# Reshaping an Antibody Fv against a YlxR Domain-Containing Protein

The target is a YlxR domain-containing protein, and the binder is an antibody Fv with a heavy and a light chain. All structures and binding outcomes here are computed estimates; none has been measured.

Target sequence: MPDARPTTDTLPRHTPERSCVACRRKRPQVEFVRVTKQEGVWAVQLGKRSGRGAYVCSDSPACWQDKKLRRAFGAQAVQVAAQLLERQAPAS
Starting design, heavy then light: VH: QVQLQQSGSELVRPGASVKLSCKASGYTSTFNLMHWVKQRPGQGLEWIGTILFSNGRTYYDEKFKNKATLTVDTSSSTAFMQLSSLTSEDSAVYFCTRSSVTDTSIYISDYWGQGTLVTVSA VL: QAVVTQESALTTSPGETVTLTCRSSTGAITDLDYVNWVQEKPDHFFTGLIGDTSNRFPGVPARFSGSLIGHKAALTITGAQTEDESVYFCALGDGPYWVFGGGTKLTVL

Predicted structure:
């Protein structure tokens, strides 16, 4: 069987890429947890899109640090980091 | 005030397993991380791993991921570390130390347990 | 895979200022890193001194201070006392992951 390499020609088409606000890695959107702002409050969003959002790697605890999240979330970075650490793994 | 009380000394044979405990009291936060640390005689400190009390999620140093198993019992506020397939290299004092979320930081810990001596002897 | 390096031993005298350093093999230690300093007294008695680079824990004497100096974290004891003779560890955090330095034995003569 031929080996498929991970390139744009072998991946599902139209899988948008995003950048992690903590580590800046660019990955397919499905590899992120989305954090959204509602009425001034940043919170980890479950499910699909809502309003303005930022992306954090779903599988990298090094990204779930208040110091790496502060540029994106300001004073709320500690709360967001705690939510990322406490969340359940998404169903696959 | 925070207190971490660890279980008593263990004298065990090579190849056995041992389960150490660390009971936390005085914590008011809903978010807690418990870290486990090894100190061999005449050697420095080695971080073994970390467990989150709320959901049992664990993080290990690669060296220890096949040696140590971290668990929690939230009803008794107790963290556990099981060490398996013991050898003389596992003879050490083992400490627990914890961190919690504050308004200003997430990864600060100033409280240490008193340590549990494990001696592996043929 | 970081290796955290500290001086193995330092000697000072009562009343002197001494600085212990902590260096990472992976690069400069910055204010984006989590740095804790821990004191080990005889018989495995550990007490936290400094968290998050410079935050002194409650009850820690004011002669202990933490800072960043160049590419390293530093613990400074201003006006060392004989009771400060101990082993001092730094710990470098990356999220839930931690690495300890080898420890510095401070002798106060």
């Amino acid at each position: 069987m031929p080996d498929a390499r991970p390139t744009t020609d072998t991946l599902p088409r139209h899988t948008p890429e995003r950048s992690c606000v903590a580590c800046r890695r660019k990955r397919p959107q499905v590899e992120f947890v989305r954090v959204t702002k509602q009425e001034g409050v940043w919170a980890v969003q479950l499910g699909k899109r809502s309003g303005r959002g930022a992306y954090v790697c779903s599988d990298s605890p090094a990204c779930w640090q208040d110091k790496k999240l502060r540029r994106a979330f300001g004073a709320q970075a500690v709360q967001v980091a705690a939510q990322l650490l406490e969340r359940q793994a998404p169903a696959s | 005030q925070v207190q971490l009380q660890q279980s008593g000394s263990e004298l065990v044979r090579p190849g056995a397993s041992v389960k150490l405990s660390c009971k936390a009291s005085g914590y008011t936060s809903t978010f807690n991380l418990m870290h486990w640390v090894k100190q061999r005689p005449g050697q420095g400190l080695e971080w073994i791993g970390t467990i989150l009390f709320s959901n049992g999620r664990t993080y290990y140093d690669e060296k220890f991921k096949n040696k140590a198993t971290l668990t929690v019992d939230t009803s008794s506020s107790t963290a556990f570390m099981q060490l398996s397939s013991l050898t003389s290299e596992d003879s050490a004092v083992y400490f627990c130390t914890r961190s919690s979320v504050t308004d200003t930081s997430i990864y600060i810990s100033d409280y240490w347990g008193q340590g549990t001596l494990v001696t592996v002897s043929a | 895979q970081a290796v955290v390096t500290q001086e193995s031993a330092l000697t000072t005298s009562p009343g002197e200022t001494v600085t212990l350093t902590c260096r990472s093999s992976t690069g400069a230690i910055t204010d984006l890193d989590y740095v804790n300093w821990v004191q080990e007294k005889p018989d495995h008695f550990f007490t936290g001194l400094i968290g998050d680079t410079s935050n002194r824990f409650p009850g820690v004497p004011a002669r202990f201070s933490g800072s960043l100096i160049g590419h390293k974290a530093a613990l400074t004891i201003t006006g060392a006392q004989t009771e400060d003779e101990s082993v001092y560890f730094c710990a470098l955090g990356d999220g839930p992951y931690w690495v300890f330095g080898g420890g510095t034995k401070l002798t106060v003569l």

Numbering runs sequentially along each chain, so it won't match standard antibody schemes.

The starting design sits on a mostly helical face of the target. The heavy chain covers its apolar part: F31 packs on target A82, L85 and E86, Y59 on P61, and I106 on A81 and L85. The light chain covers P61 with P96 and Y97, then reaches a basic edge, where D52 pairs with K67 and D94 with K68. In each round, substitutions go into the current lead, and you can guess the result before reading on.

## 1. Heavy F31I and Y59W

F31, in CDR-H1, packs on target A82, L85 and E86. Y59, in CDR-H2, packs on P61. Both substitutions keep the side chains largely apolar.

For binding to the target, the pair is predicted to be beneficial, and it becomes the current lead. I31 makes no steady contact, while W59 packs on both P61 and L85. The larger aromatic surface of tryptophan probably helps, though the two changes are not separated here.

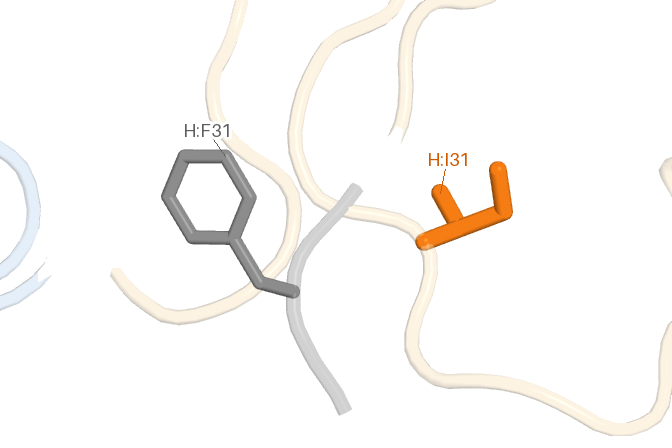
Heavy F31I, old side chain gray and new one orange, with the old binder laid onto the new pose and no target residue close enough to be drawn. Here and below, any dashes link polar atoms that lie close in one sampled model; a bond that most other predictions lack is treated as absent in the text.

## 2. Heavy N55T, W59Y and T102E, with light P96F

N55 (CDR-H2) grazes target L85, E86, R87 and Q88. W59 packs on P61 and L85, T102 (CDR-H3) brushes V78, and light P96 (CDR-L3) packs on P61.

If you make these four substitutions together, predicted binding goes down sharply, and the lead stays. The model finds no placement it trusts, so there are no new contacts to read. A charged E102 beside apolar V78 may be one cost, but no single change can be blamed.

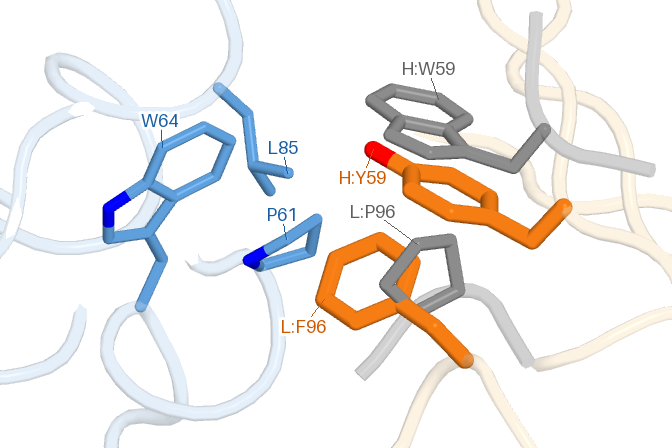
Light P96F and heavy W59Y, near target P61, W64 and L85.

## 3. Heavy V101I, with light L32P, D52A and Y97F

V101 (CDR-H3) lightly touches target V78. On the light chain, L32 (CDR-L1) packs on K67, D52 (CDR-L2) forms a salt bridge with K67, and Y97 (CDR-L3) packs on P61.

In the computed assessment, this binder falls far short of the current lead, which is kept. Again the pose is too uncertain to interpret. D52A removes the negative charge that pairs with K67, a plausible contributor among the four.

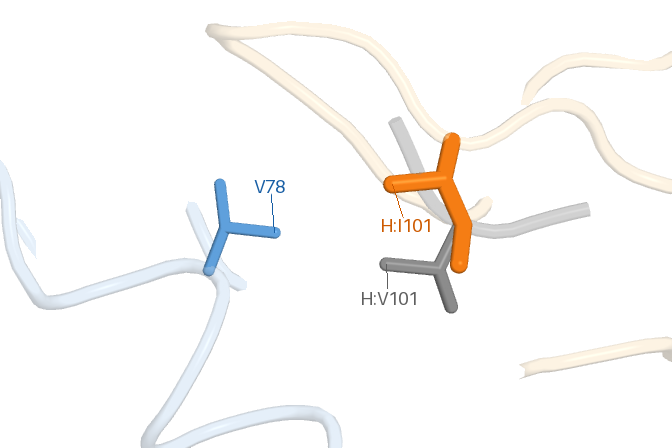
Heavy V101I, near target V78.

## 4. Light L32Y and P96V

L32 packs on target K67, and P96 packs on P61. One substitution adds an aromatic ring; the other swaps one small apolar residue for another.

The double variant is thought to leave this binder less able to bind the target, so the lead is unchanged. Y32 packs on K68 instead, V96 still covers P61, and light D94 gains A62. Meanwhile, heavy I106 loses A81 and heavy Y107 loses Q65 and L85. That thinner heavy-chain packing may explain the drop.

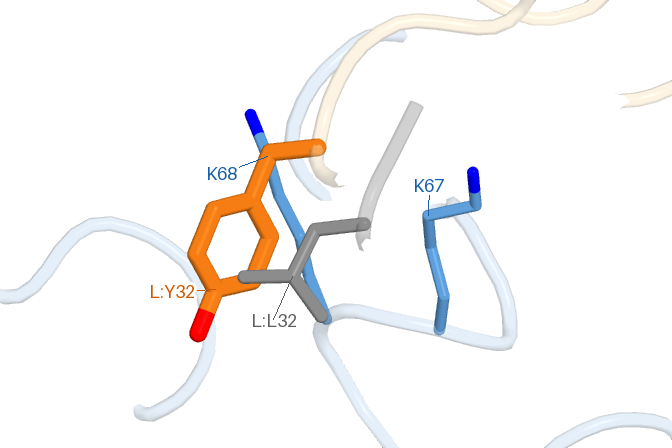
Light L32Y, near target K67 and K68.

## 5. Heavy N55Y and Y107S

N55 only grazes target L85 through Q88. Y107, in CDR-H3, packs on Q65 and L85.

For binding to the target, this pair is predicted to be detrimental, and the lead carries on as before. Y55 now packs on E86, but S107 holds nothing steadily. Heavy L52 also loses L85, I106 loses A81, and light Y34 loses a hydrogen bond to the backbone of D66, while light D94 gains A62. Serine is probably too small to replace tyrosine's packing.

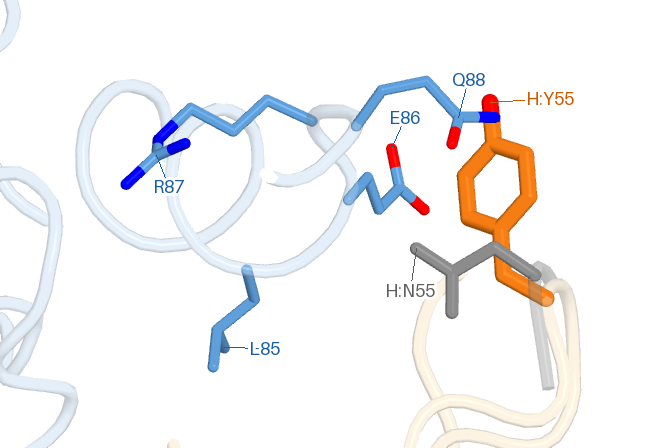
Heavy N55Y, near target L85, E86, R87 and Q88.

## 6. Light D94I

D94, in CDR-L3, hydrogen-bonds to target Q65 and forms a salt bridge with K68. Isoleucine can do neither with its side chain.

If you make D94I in this binder, predicted binding goes up, and the variant becomes the current lead. I94 packs on A62. Elsewhere, heavy R57 gains a hydrogen bond to the backbone of L84, and W59 trades P61 for W64; light Y34 loses hydrogen bonds to the backbones of D66 and K67. An apolar side chain seems to suit A62 well enough to outweigh the lost polar contacts.

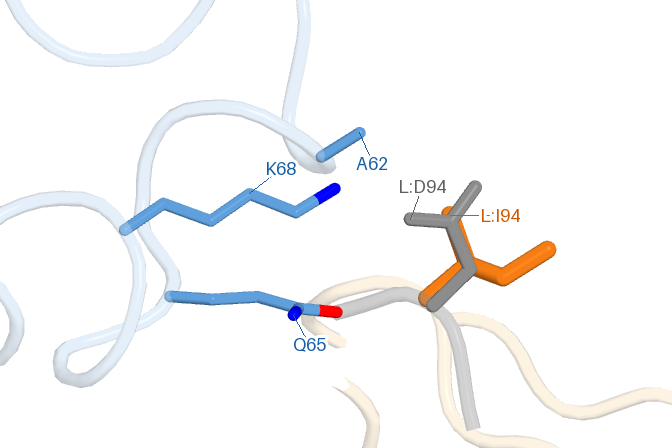
Light D94I, near target A62, Q65 and K68.

## 7. Heavy I31F

I31 now packs on target A82 and E86. This substitution restores the starting phenylalanine.

In the computed comparison, the binder performs like the current lead, so I31 remains. F31 adds L85 to its contacts, and W59 regains P61. Both residues are apolar, which may be why the swap matters little.

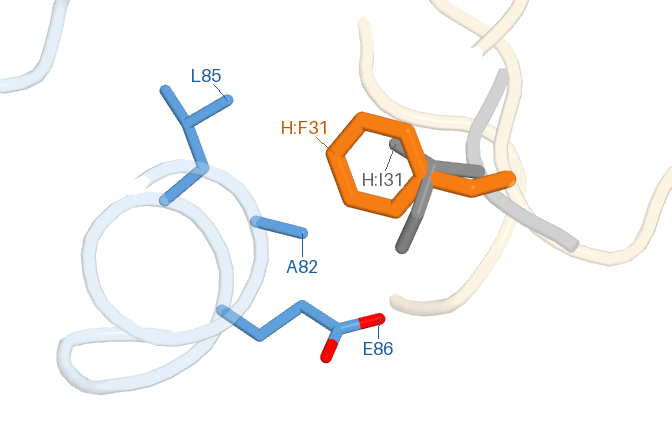
Heavy I31F, near target A82, L85 and E86.

## 8. Heavy S105A, with light P96E

S105 (CDR-H3) just reaches target D66 and V78. Light P96 packs on P61 and L85.

This variant is thought to be much less able to bind the target, and the lead stands. A105 keeps the same faint touches, and E96 stays on P61 but not L85. W59 regains P61, yet heavy L52 and N55 lose their contacts with E86, and R57 loses its hydrogen bond to the backbone of L84. A charged side chain is probably a poor match for apolar P61 and L85.

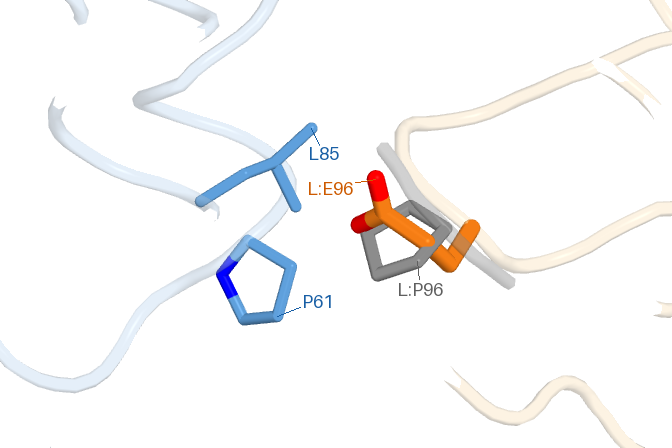
Light P96E, near target P61 and L85.

## 9. Heavy S105T and Y107R, with light D33E and Y34D

S105 skims target D66 and V78. Y107 hydrogen-bonds to the backbone of W64 and packs on Q65 and L85. In CDR-L1, the backbone of D33 hydrogen-bonds to K67, while Y34 hydrogen-bonds to D66 and packs on D66 and K67.

For binding to the target, the set is predicted to be detrimental, and it is not carried forward. T105 and E33 keep the earlier contacts, but R107 and D34 hold nothing steadily, and heavy S54 loses a hydrogen bond to E86. Losing two aromatic side chains at once is a likely cause.

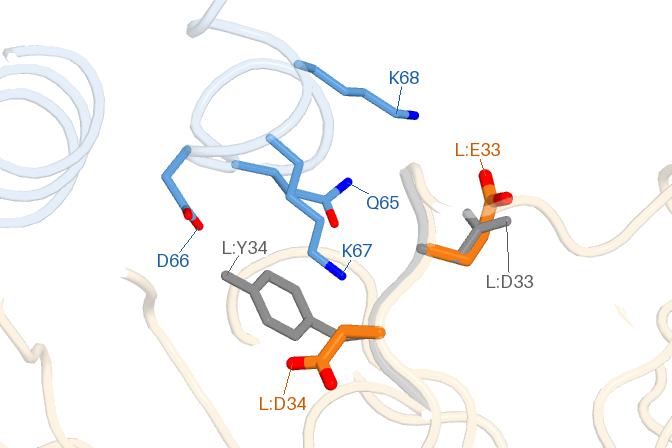
Light Y34D and D33E, near target Q65, D66, K67 and K68.

## 10. Heavy I31F, with light L32M, Y34L and W98L

I31 packs on target A82 and E86, light L32 on K67, and light Y34 on D66 and K67, with a hydrogen bond to D66. W98, in CDR-L3, has no steady target contact.

If you make these four substitutions, predicted binding goes up, and the result is the new current lead. F31 covers A82, L85 and E86, M32 packs on K68, L34 only skims Q65 and K67, and L98 remains out of contact. The backbones of heavy I106 and light G93 gain hydrogen bonds to D66 and Q65, which may help. I31F was neutral alone, so the gain probably needs at least one light-chain change.

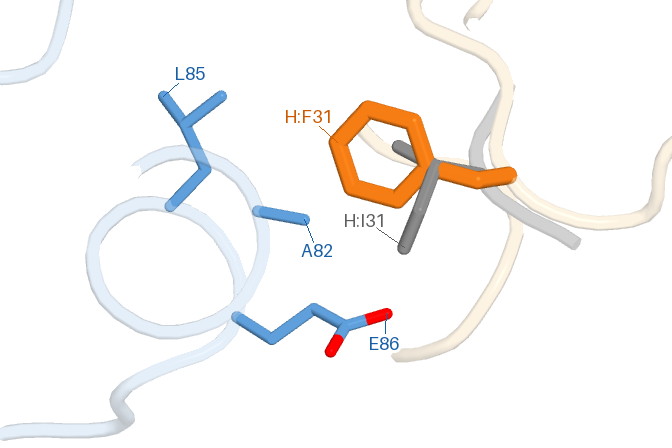
Heavy I31F, near target A82, L85 and E86.

## 11. Heavy F31R and L52F

F31 packs on target A82, L85 and E86. L52, in CDR-H2, packs on E86.

Assessed computationally, this binder underperforms the current lead, which is retained. Locally the contacts look reasonable: R31 forms a salt bridge with E86, and F52 packs on L85 and E86. But backbone hydrogen bonds from heavy T104 to R70, heavy I106 to D66 and light G93 to Q65 disappear, with only one from light G95 to Q65 gained. That net loss may outweigh the new salt bridge.

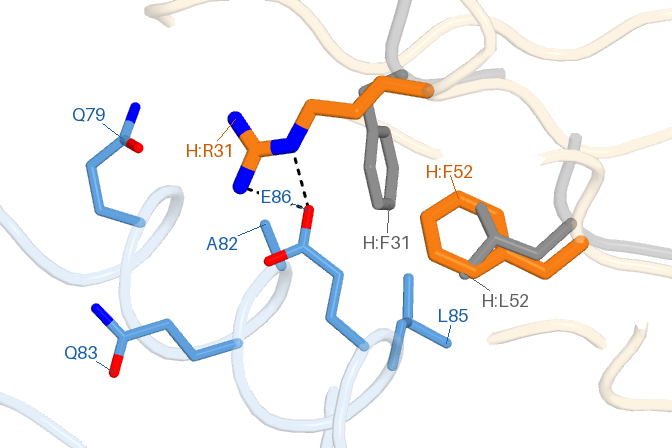
Heavy F31R and L52F, near target Q79, A82, Q83, L85 and E86.

## 12. Heavy R57Y and W59I

R57 packs on target W64 and hydrogen-bonds to the backbones of L84, L85 and R87. W59 packs on P61, W64 and L85.

The double variant is thought to be far less able to bind the target, so the lead holds. No reliable pose emerges. Isoleucine lacks tryptophan's broad aromatic surface, and tyrosine lacks arginine's charge; either loss could matter.

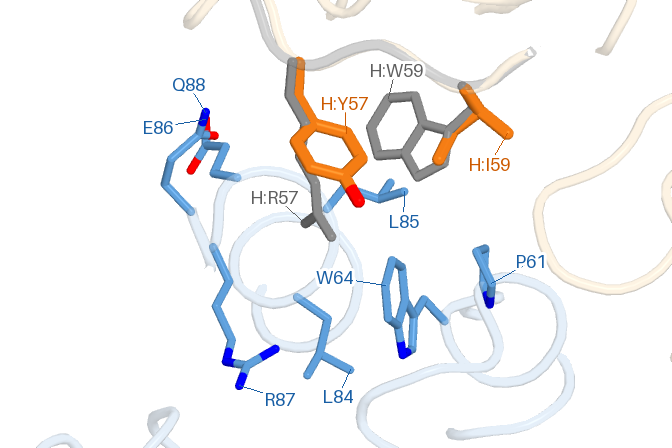
Heavy R57Y and W59I, laid onto the earlier design's pose, near target P61, W64, L84, L85, E86, R87 and Q88.

## 13. Heavy I106V, with light P96W

I106, in CDR-H3, packs on target D66 and A81, and its backbone hydrogen-bonds to D66. Light P96 packs on P61 and L85.

For binding to the target, the pair is predicted to be strongly detrimental, and the lead is untouched. The modelled placement is not dependable enough to show contacts. Tryptophan is much bulkier than proline and may not fit, though I106V could also contribute.

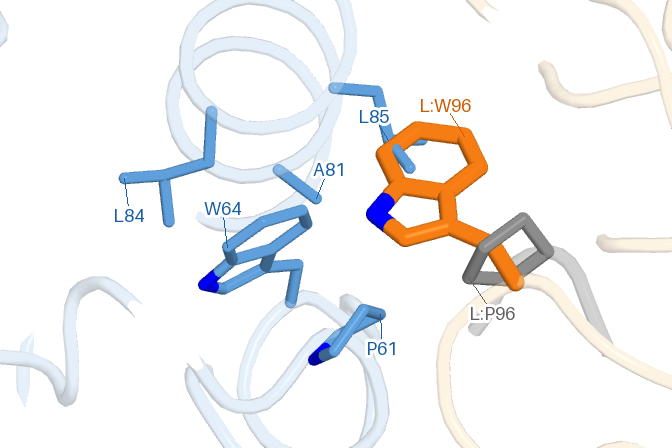
Light P96W, laid onto the earlier design's pose, near target P61, W64, A81, L84 and L85.

## 14. Heavy L52P

L52 packs on target E86. Proline is also apolar, but smaller.

If you make L52P in this binder, predicted binding goes down, and L52 stays. P52 still packs on E86, and there are gains: a backbone hydrogen bond from heavy N32 to E86, heavy V101 on V78, and light M32 on K67. However, R57 loses its packing on W64 and its hydrogen bonds to the backbones of L84 and L85, which probably costs more.

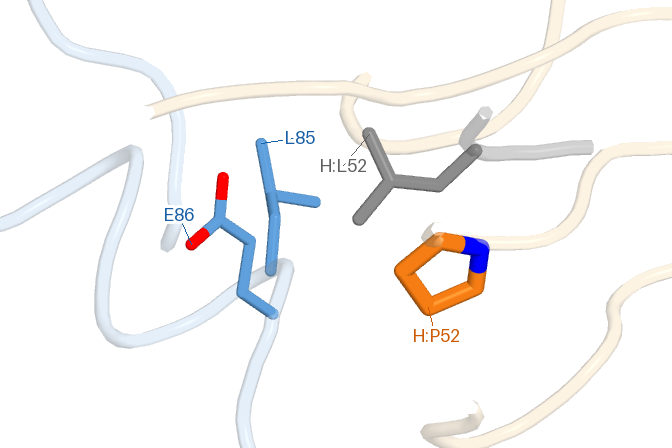
Heavy L52P, near target L85 and E86.

## 15. Light P96L

P96 packs on target P61 and L85. Leucine is apolar too, but larger.

In the computed assessment, the binder falls well below the current lead, and P96 remains. With no trustworthy pose, the contacts cannot say why; the extra size is one possibility.

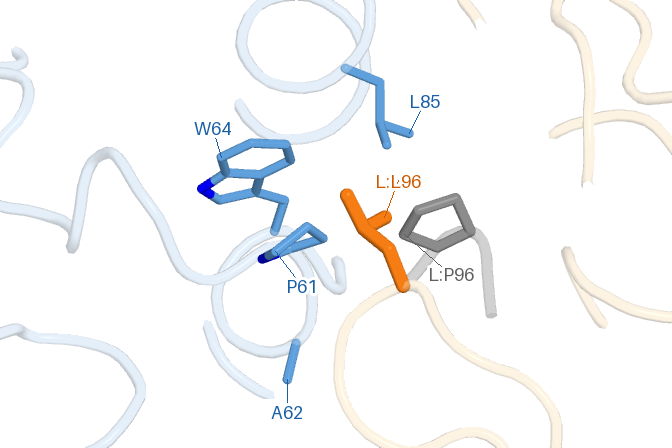
Light P96L, laid onto the earlier design's pose, near target P61, A62, W64 and L85.

## The final design

The best design is the lead from round 10, predicted to bind far better than the start. It differs by heavy Y59W and light L32M, Y34L, D94I and W98L; heavy F31 is back to its starting identity.

Final design, heavy then light: VH: QVQLQQSGSELVRPGASVKLSCKASGYTSTFNLMHWVKQRPGQGLEWIGTILFSNGRTWYDEKFKNKATLTVDTSSSTAFMQLSSLTSEDSAVYFCTRSSVTDTSIYISDYWGQGTLVTVSA VL: QAVVTQESALTTSPGETVTLTCRSSTGAITDMDLVNWVQEKPDHFFTGLIGDTSNRFPGVPARFSGSLIGHKAALTITGAQTEDESVYFCALGIGPYLVFGGGTKLTVL

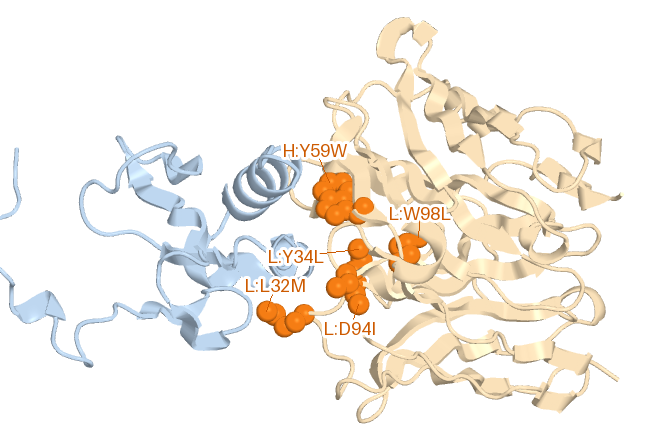
The whole final complex, target pale blue and binder pale orange, with the side chains that differ from the start as orange spheres.

## What this target wants from a binder

The predictions favor apolar and aromatic side chains over target P61, A62, W64, A81, A82 and L85. Heavy W59 is the broad aromatic here, and the sets that replaced it with tyrosine or isoleucine fared far worse, though never in isolation. At heavy 31, phenylalanine and isoleucine are interchangeable when tested alone; arginine fared worse, but alongside L52F.

Light 96 looks the least forgiving. Valine, glutamate, phenylalanine, tryptophan and leucine all came with losses, but only leucine was tested alone, so keeping proline is the safer choice. At light 94, isoleucine over A62 is favored over aspartate, even at the cost of a salt bridge.

Polar contacts still matter around this core. Keep heavy R57, which reaches the backbones of L84, L85 and R87, and heavy L52, since proline there disturbs R57. Light D52 suits K67 by charge, though its removal was tested only within a larger set. Light M32 and L34 belong to a favorable combination, so neither has earned separate credit.

Avoid placing a charge against P61 and L85, and be wary of trading packing for a single new salt bridge. When a change looks sound locally, check whether contacts elsewhere survive it.